# Substitutions in a minibinder against bacterial peptide deformylase

Target, bacterial peptide deformylase: MQLTENKKTMIAQLGQPVLKQKALVVEDILADECQNLIKDMMSIVEKAGGVGIAAPQIHHSLRIFIMCSKPNTRYPDAPLMTPTAIINPEIIAASEEIEKGWEGCLSVPSMRGLVPRHQTVTVKYHDAQGLEHENVFTGFIARIFQHEIDHLDGLTFIDRLESMEDLVSESYWYANYATA

Starting minibinder: SRKFRGKTALEVLKALLEAMKRIFKRDPKMPGLKELLRDDLADAADALGISEEEKRKLLKEFDEFVKKVRAAQ

Backbone model:
């Protein structure tokens, strides 16, 4: 079944050039093009049941991503948050403390990885209204932020694995690790 | 600054294949394990858009590994 054929055209897949590039700074956040893209990304991530999505994953090489952590069968302890657009983000400090956690990605189908991330990040970004924020994120939300900003820099969670031994097939992951 | 280029689809699929070999070797008598892993590899190959020839090569390599492990039981 070519279930993934329509998904492949909407969601960029590992190996495609848009996922390997440094995404462009958004110059005019309030422009209709940017606002419409944010709305599209919110809709796509919700339909996919995801906790985040980056603009390069839908073929837009722009420094925008959505975070929308919520408890779900894959991440039962995920904190609930309002879906939030993050524009022109920057990590300005990160904890020495590292935590490994399972990650998956719409652009890296049928597999999951146990990925080391900083437990805490201090970040700057603009919201969908063009206002600048400086925040400290911890735990799972910090993990999402690091995962999504990597897409803006041409990376996926595969690039962050300490060893390919930390990569598993998704069906095996569900059977052995997703027990909540 | 960091290099802004990720791994190729084929490189990642080869890494997934090696991960699946390790998983199968840990419990080679588990019913349905070969098929479960094989279906994920096929699905990943289809999603990442490699050629049918490269997909066949990956699946054949996994099938041959399974055969070797089973023969060593």
């Amino acid at each position: 079944m070519q279930l993934t054929e329509n998904k492949k055209t909407m969601i960029a897949q590992l190996g495609q050039p848009v996922l390997k590039q440094k995404a462009l700074v958004v110059e005019d956040i309030l422009a209709d093009e940017c606002q419409n893209l944010i709305k599209d990304m919110m809709s796509i991530v919700e339909k996919a049941g995801g906790v985040g999505i980056a603009a390069p994953q839908i073929h837009h090489s722009l420094r925008i991503f959505i975070m929308c952590s919520k408890p779900n069968t894959r991440y039962p302890d995920a904190p609930l948050m309002t879906p939030t657009a993050i524009i022109n983000p920057e990590i300005i400090a990160a904890s020495e403390e590292i935590e490994k956690g399972w990650e998956g990605c719409l652009s890296v189908p049928s597999m999951r990885g146990l990925v080391p991330r900083h437990q805490t990040v201090t970040v700057k970004y603009h919201d969908a209204q063009g206002l600048e924020h400086e925040n400290v994120f911890t735990g799972f939300i910090a993990r999402i932020f690091q995962h999504e900003i990597d897409h803006l820099d041409g990376l996926t969670f595969i690039d962050r694995l300490e060893s390919m031994e930390d990569l598993v097939s998704e069906s095996y992951w569900y059977a052995n690790y997703a027990t909540a | 600054s960091r290099k802004f280029r990720g791994k190729t689809a084929l490189e990642v699929l080869k890494a997934l294949l090696e991960a699946m070999k390790r998983i199968f070797k840990r419990d080679p008598k588990m019913p349905g394990l070969k098929e479960l892993l094989r279906d994920d590899l096929a699905d990943a190959a289809d999603a990442l858009g490699i050629s049918e020839e490269e997909k066949r090569k990956l699946l054949k390599e996994f099938d041959e590994f399974v055969k070797k492990v089973r023969a060593a039981q």

All structures and binding effects described here were predicted computationally, not measured.

## Mutant 1

p.Ala15Phe replaced a helix 1 alanine that lay against target Met164. Predicted affinity increased greatly, and this became the working design. The phenylalanine kept the same partner, probably covering the flexible, nonpolar methionine far better than a methyl group could.

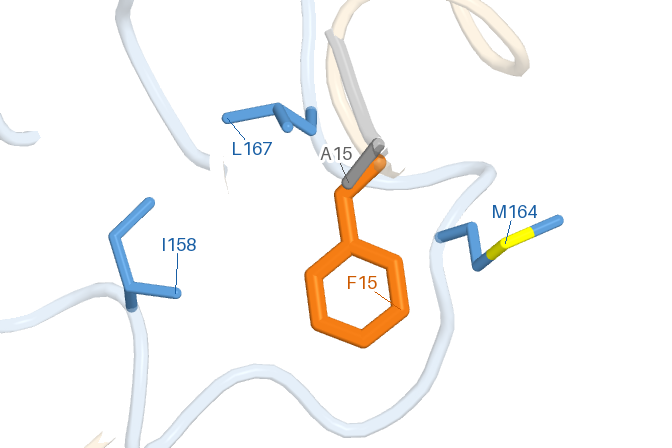
p.Ala15Phe is shown with target Ile158, Met164 and Leu167 (old side chain gray, new orange, target blue). In every panel, a dashed line is a polar contact in that particular model; the description keeps to bonds found in a majority of the models.

## Mutant 2

In helix 2, p.Ala47Lys lengthened a residue touching target Pro109. The mutant ranked higher and was carried forward. The lysine still met Pro109, while binder Leu37 reached target Tyr172 and binder Asp43 hydrogen-bonded to target Ser110. The benefit may have come from helix 2 settling differently, rather than from lysine itself.

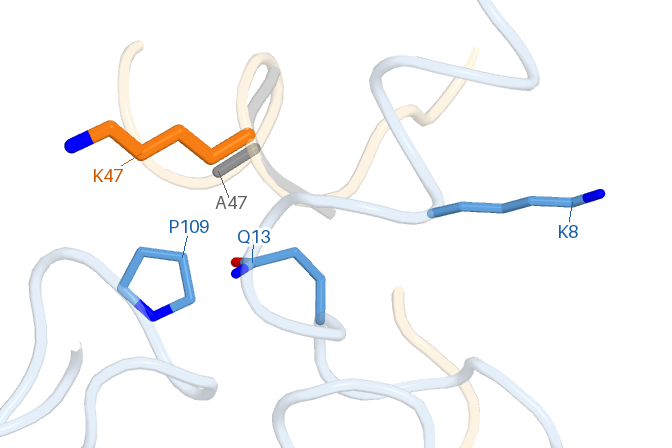
p.Ala47Lys is shown near target Lys8, Gln13 and Pro109.

## Mutant 3

p.Ile23Val + p.Asp40Leu + p.Ala44Leu altered both helices. Ile23 had packed against target Val168 and Tyr172, Asp40 had hydrogen-bonded to target Ser169, Ser171 and the Glu170 and Ser171 backbone, and Ala44 had grazed target Pro109 to Met111.

The combination was predicted to be severely damaging, with no reliable binding pose. Leucine cannot make aspartate's hydrogen bonds, a plausible cause, though the other substitutions may have contributed.

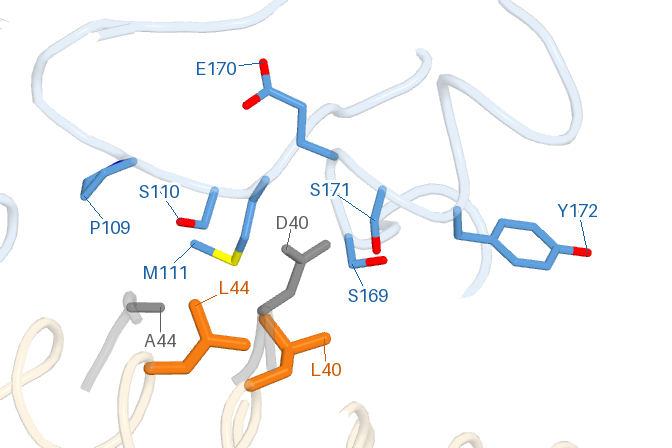
p.Asp40Leu + p.Ala44Leu is shown with target Pro109 to Met111 and Ser169 to Tyr172.

## Mutant 4

p.Leu16Gln + p.Leu36Val + p.Leu37Val replaced Leu16, which contacted target Met111 and Ser169; Leu36, on target Ser171 and Tyr172; and Leu37, also on Tyr172.

The mutant underperformed in silico and was dropped. Gln16 touched target Met111 and Leu167, but neither valine reached Tyr172. Lost tyrosine packing or a polar amide in nonpolar surroundings could have been responsible.

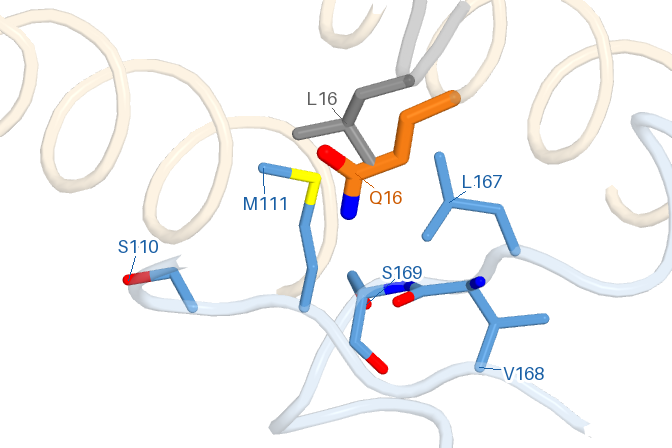
p.Leu16Gln is shown among target Ser110, Met111 and Leu167 to Ser169.

## Mutant 5

p.Gly6Arg added a side chain where the binder's N-terminal loop brushed target Lys20 and Asp159. The ranking barely moved, so the working design stood. The arginine hydrogen-bonded to the backbone of target Lys20, Asp153 and Gly154. Those gains were perhaps offset by binder Arg5 leaving target Leu155 and binder Leu37 leaving target Tyr172.

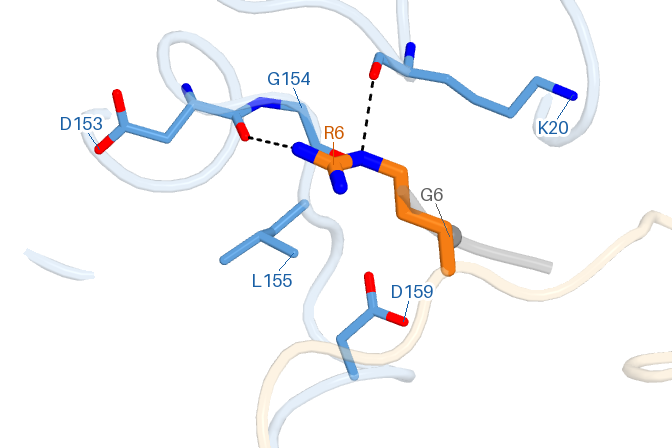
p.Gly6Arg is shown with target Lys20, Asp153, Gly154, Leu155 and Asp159.

## Mutant 6

p.Asp40Glu added a methylene to the helix 2 carboxylate bonded to target Ser169, Glu170 and Ser171. The predicted effect was negative, and aspartate stayed. Glutamate preserved the hydrogen bonds, but binder Leu33 and Leu36 lost target Tyr172. Despite new packing elsewhere, the longer side chain probably satisfied the same partners only by displacing its helix.

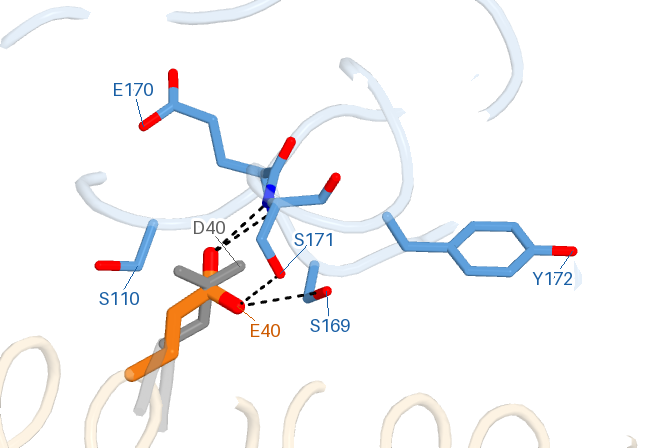
p.Asp40Glu is shown beside target Ser110 and Ser169 to Tyr172.

## Mutant 7

p.Ala19Ile enlarged a helix 1 residue resting on target Leu167. It ranked lower and was set aside. The isoleucine met target Met164 and Glu165 instead, and although binder Arg22 gained a salt bridge to Glu165, binder Ile23 lost target Val168. The branched side chain seemed too bulky for this close approach.

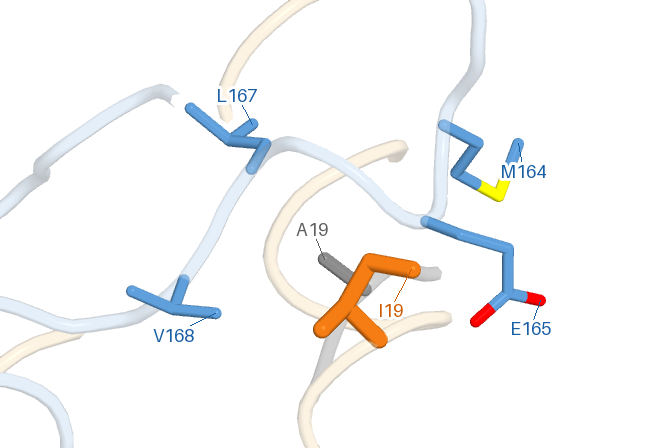
p.Ala19Ile is shown with target Met164, Glu165, Leu167 and Val168.

## Mutant 8

p.Asp43Phe replaced the helix 2 residue hydrogen-bonded to target Ser110. It was predicted to be tolerated without advantage and was not kept. The ring lay against target Pro109, and binder Asp40 gained a backbone hydrogen bond with Ser110, apparently an even exchange.

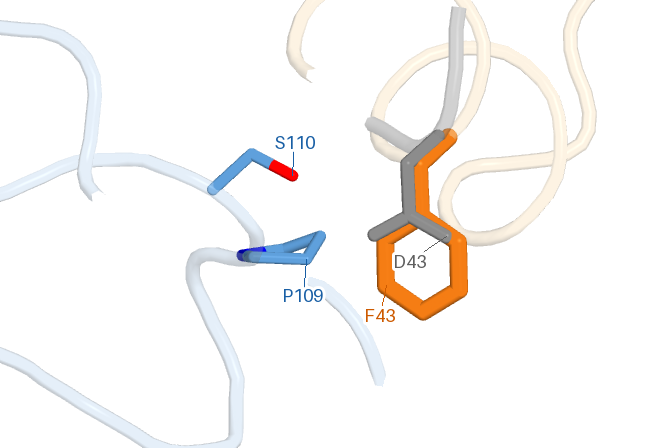
p.Asp43Phe is shown beside target Pro109 and Ser110.

## Mutant 9

p.Phe4Met + p.Leu36Phe + p.Leu37His changed Phe4, a loop residue without a stable partner, and the two leucines on target Tyr172. Predicted affinity was essentially unchanged, as was the working design.

Met4 reached target Ile158 and Leu161, while His37 kept Tyr172 and hydrogen-bonded to target Ser169. However, Phe36 retained only target Ser171, and binder Ile23 lost target Val168, so gains and losses may have cancelled.

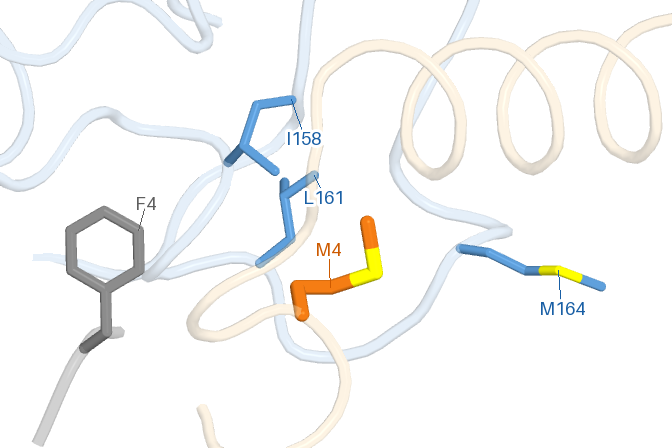
p.Phe4Met is shown near target Ile158, Leu161 and Met164, with the old binder laid onto the new pose.

## Mutant 10

p.Asp40His put an imidazole in place of the carboxylate bonded to target Ser169 through Ser171. The mutant ranked far lower and was discarded, having no credible docked arrangement. A bulkier, largely neutral ring presumably could not accept hydrogen bonds from the clustered hydroxyls and backbone amides as aspartate did.

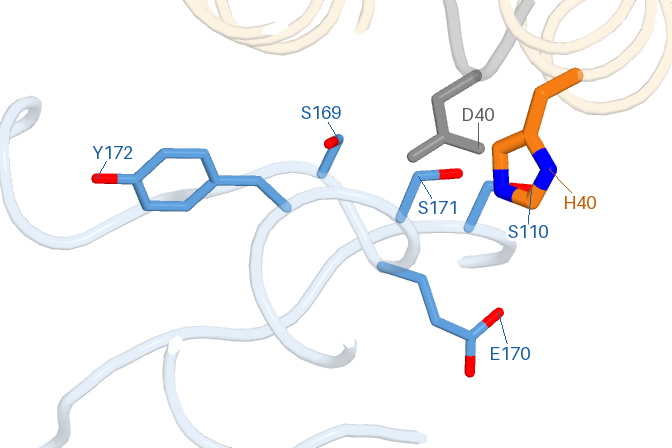
p.Asp40His is shown with target Ser110 and Ser169 to Tyr172.

## Mutant 11

In p.Lys7Tyr + p.Ala19Leu + p.Asp43Ser, the outgoing lysine had skimmed target Leu14, the alanine had touched target Leu167, and the aspartate had bonded to target Ser110.

The predicted effect was strongly negative, and none was retained. Without a dependable pose, the cause remained uncertain. Crowding at binder position 19 would fit the isoleucine result, but the leucine was not tested alone.

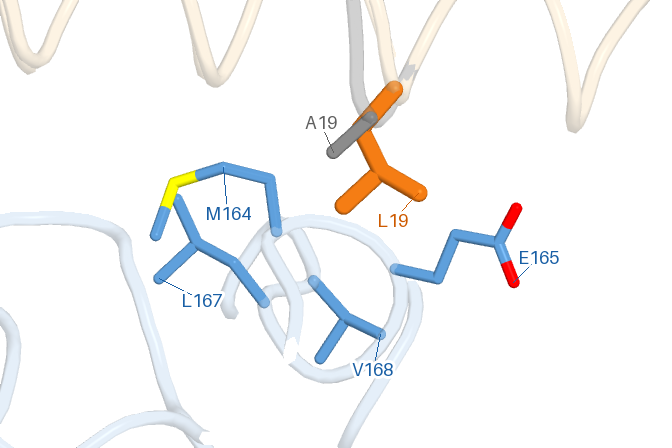
p.Ala19Leu is shown with target Met164, Glu165, Leu167 and Val168.

## Mutant 12

p.Arg26His changed a helix 1 residue with no persistent target contact. The mutant performed comparably in silico, and arginine remained. Histidine found no partner either, which probably explained the indifference.

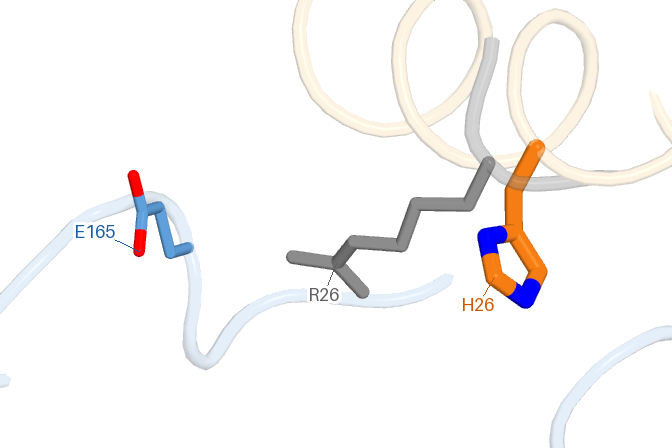
p.Arg26His is shown with target Glu165.

## Mutant 13

p.Lys47Arg exchanged one long, basic side chain for another against target Pro109. The predicted effect was neutral, and lysine was kept. Arginine maintained the proline contact, its guanidinium group apparently adding nothing useful.

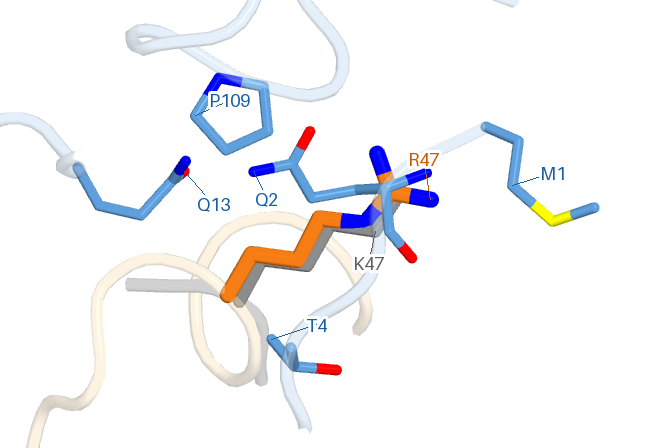
p.Lys47Arg is shown near target Met1, Gln2, Thr4, Gln13 and Pro109.

## Mutant 14

p.Ile23Glu introduced a charge where helix 1 packed against target Val168 and Tyr172. It was predicted to be advantageous and became the working design.

The glutamate still touched Tyr172 and now hydrogen-bonded to both the backbone and side chain of target Ser169. Binder Arg26 also bonded to Tyr172, although binder Leu33 and Leu36 lost it. Satisfying the exposed polar groups of this target strand was probably worth more than the packing surrendered.

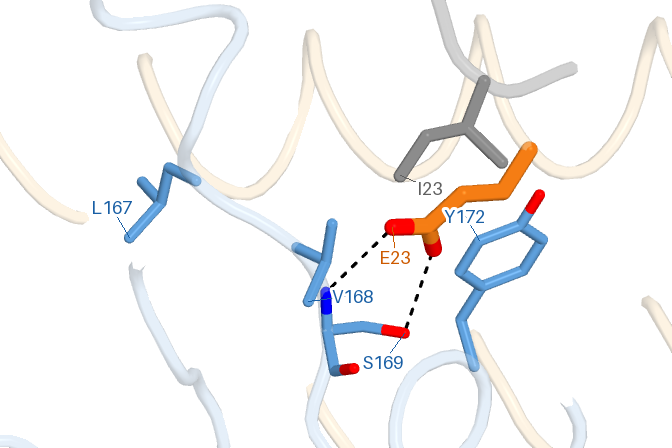
p.Ile23Glu is shown with target Leu167, Val168, Ser169 and Tyr172.

## Mutant 15

p.Lys3Asn + p.Phe15Trp + p.Leu48Ala replaced Lys3, which had no lasting contact; Phe15, on target Met164; and Leu48, on target Gln13, Leu14 and Pro109. The mutant ranked level with the working design and was not adopted.

The tryptophan spread across target Leu161, Ser163, Met164 and Leu167, whereas Ala48 only grazed Leu14 and binder Asp40 lost part of its network. A gain at the larger ring may have masked those losses.

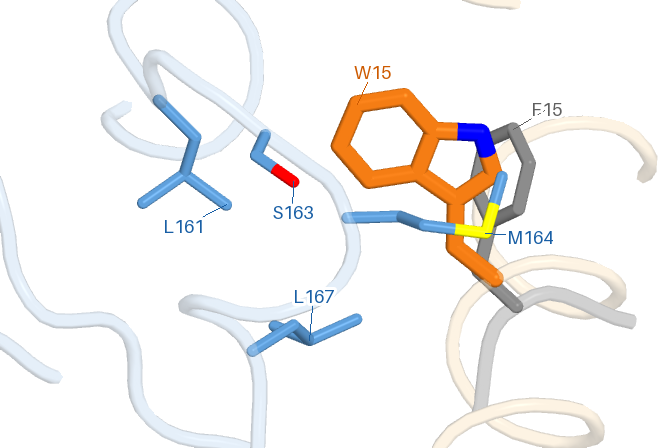
p.Phe15Trp is shown against target Leu161, Ser163, Met164 and Leu167.

## Mutant 16

p.Gly6Arg + p.Lys7Phe + p.Leu37Val changed residues that were then only lightly engaged: Gly6 with target Lys20 and Asp159, Lys7 with target Leu14, Ile158 and Asp159, and Leu37 with target Ser169. The mutant outperformed the working design in silico and replaced it.

Arg6 bonded to the backbone of target Lys20 and Gly154, Phe7 packed against target Ile158 and Met164, and Val37 settled on Ser169. Binder Asp27 and Leu33 also engaged target Tyr172. Since Arg6 alone had been neutral earlier, the new aromatic packing was an attractive explanation, but its contribution was not isolated.

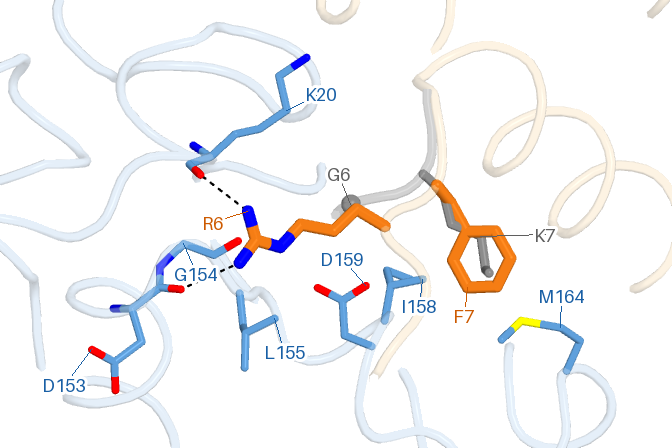
p.Gly6Arg + p.Lys7Phe is shown near target Lys20, Gly154, Ile158, Asp159 and Met164.

## Mutant 17

p.Lys47Ala restored the original residue opposite target Pro109. Predicted affinity held steady, and the working design kept lysine. Alanine still touched the proline, though binder Asp43 lost target Ser110 and binder Ala44 lost Pro109. The contacts did not explain why lysine's earlier advantage had faded.

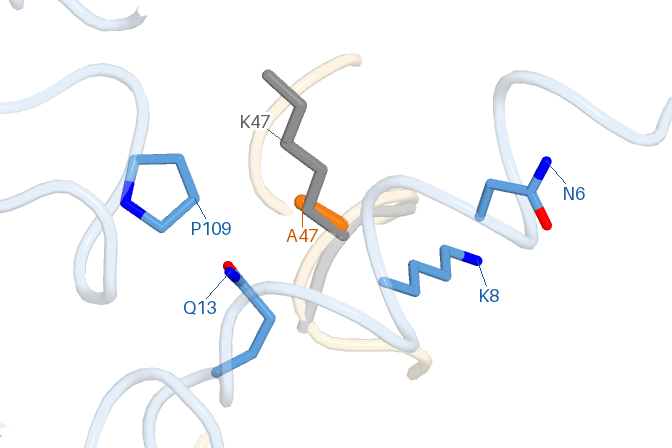
p.Lys47Ala is shown near target Asn6, Lys8, Gln13 and Pro109.

## What the target wants from a binder

Mutant 16 was the best design overall, ranking far above the start with a confidently modelled interface. It carried p.Gly6Arg + p.Lys7Phe + p.Ala15Phe + p.Ile23Glu + p.Leu37Val + p.Ala47Lys.

Final minibinder: SRKFRRFTALEVLKFLLEAMKREFKRDPKMPGLKELVRDDLADAADKLGISEEEKRKLLKEFDEFVKKVRAAQ

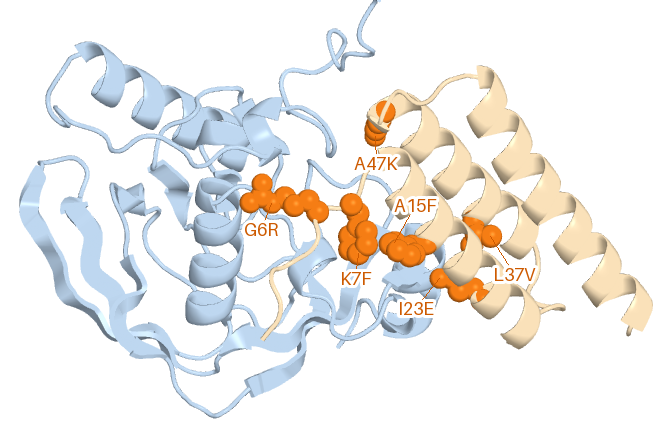
The final complex is shown with the target pale blue, the binder pale orange and substituted side chains as orange spheres.

The predictions favored nonpolar cover for target Met164, Ile158, Met111 and Leu14. An aromatic ring at binder position 15 gave the largest gain, and the final design extended that surface with Phe7, Val12 and Leu16. Binder Leu48 covered target Leu14 and Pro109.

Target Ser169 to Ser171 favored carboxylates with the right reach: aspartate at binder position 40 and glutamate at 23. Neighboring target Tyr172 accepted both packing and hydrogen bonds. Binder positions 43 and 47 were more permissive, and added hydrogen bonds from position 6 were not sufficient alone.

The predictions argued against lengthening or replacing binder Asp40, putting bulk at binder position 19 opposite target Leu167, and making position 16 polar while shortening the leucines beside target Tyr172.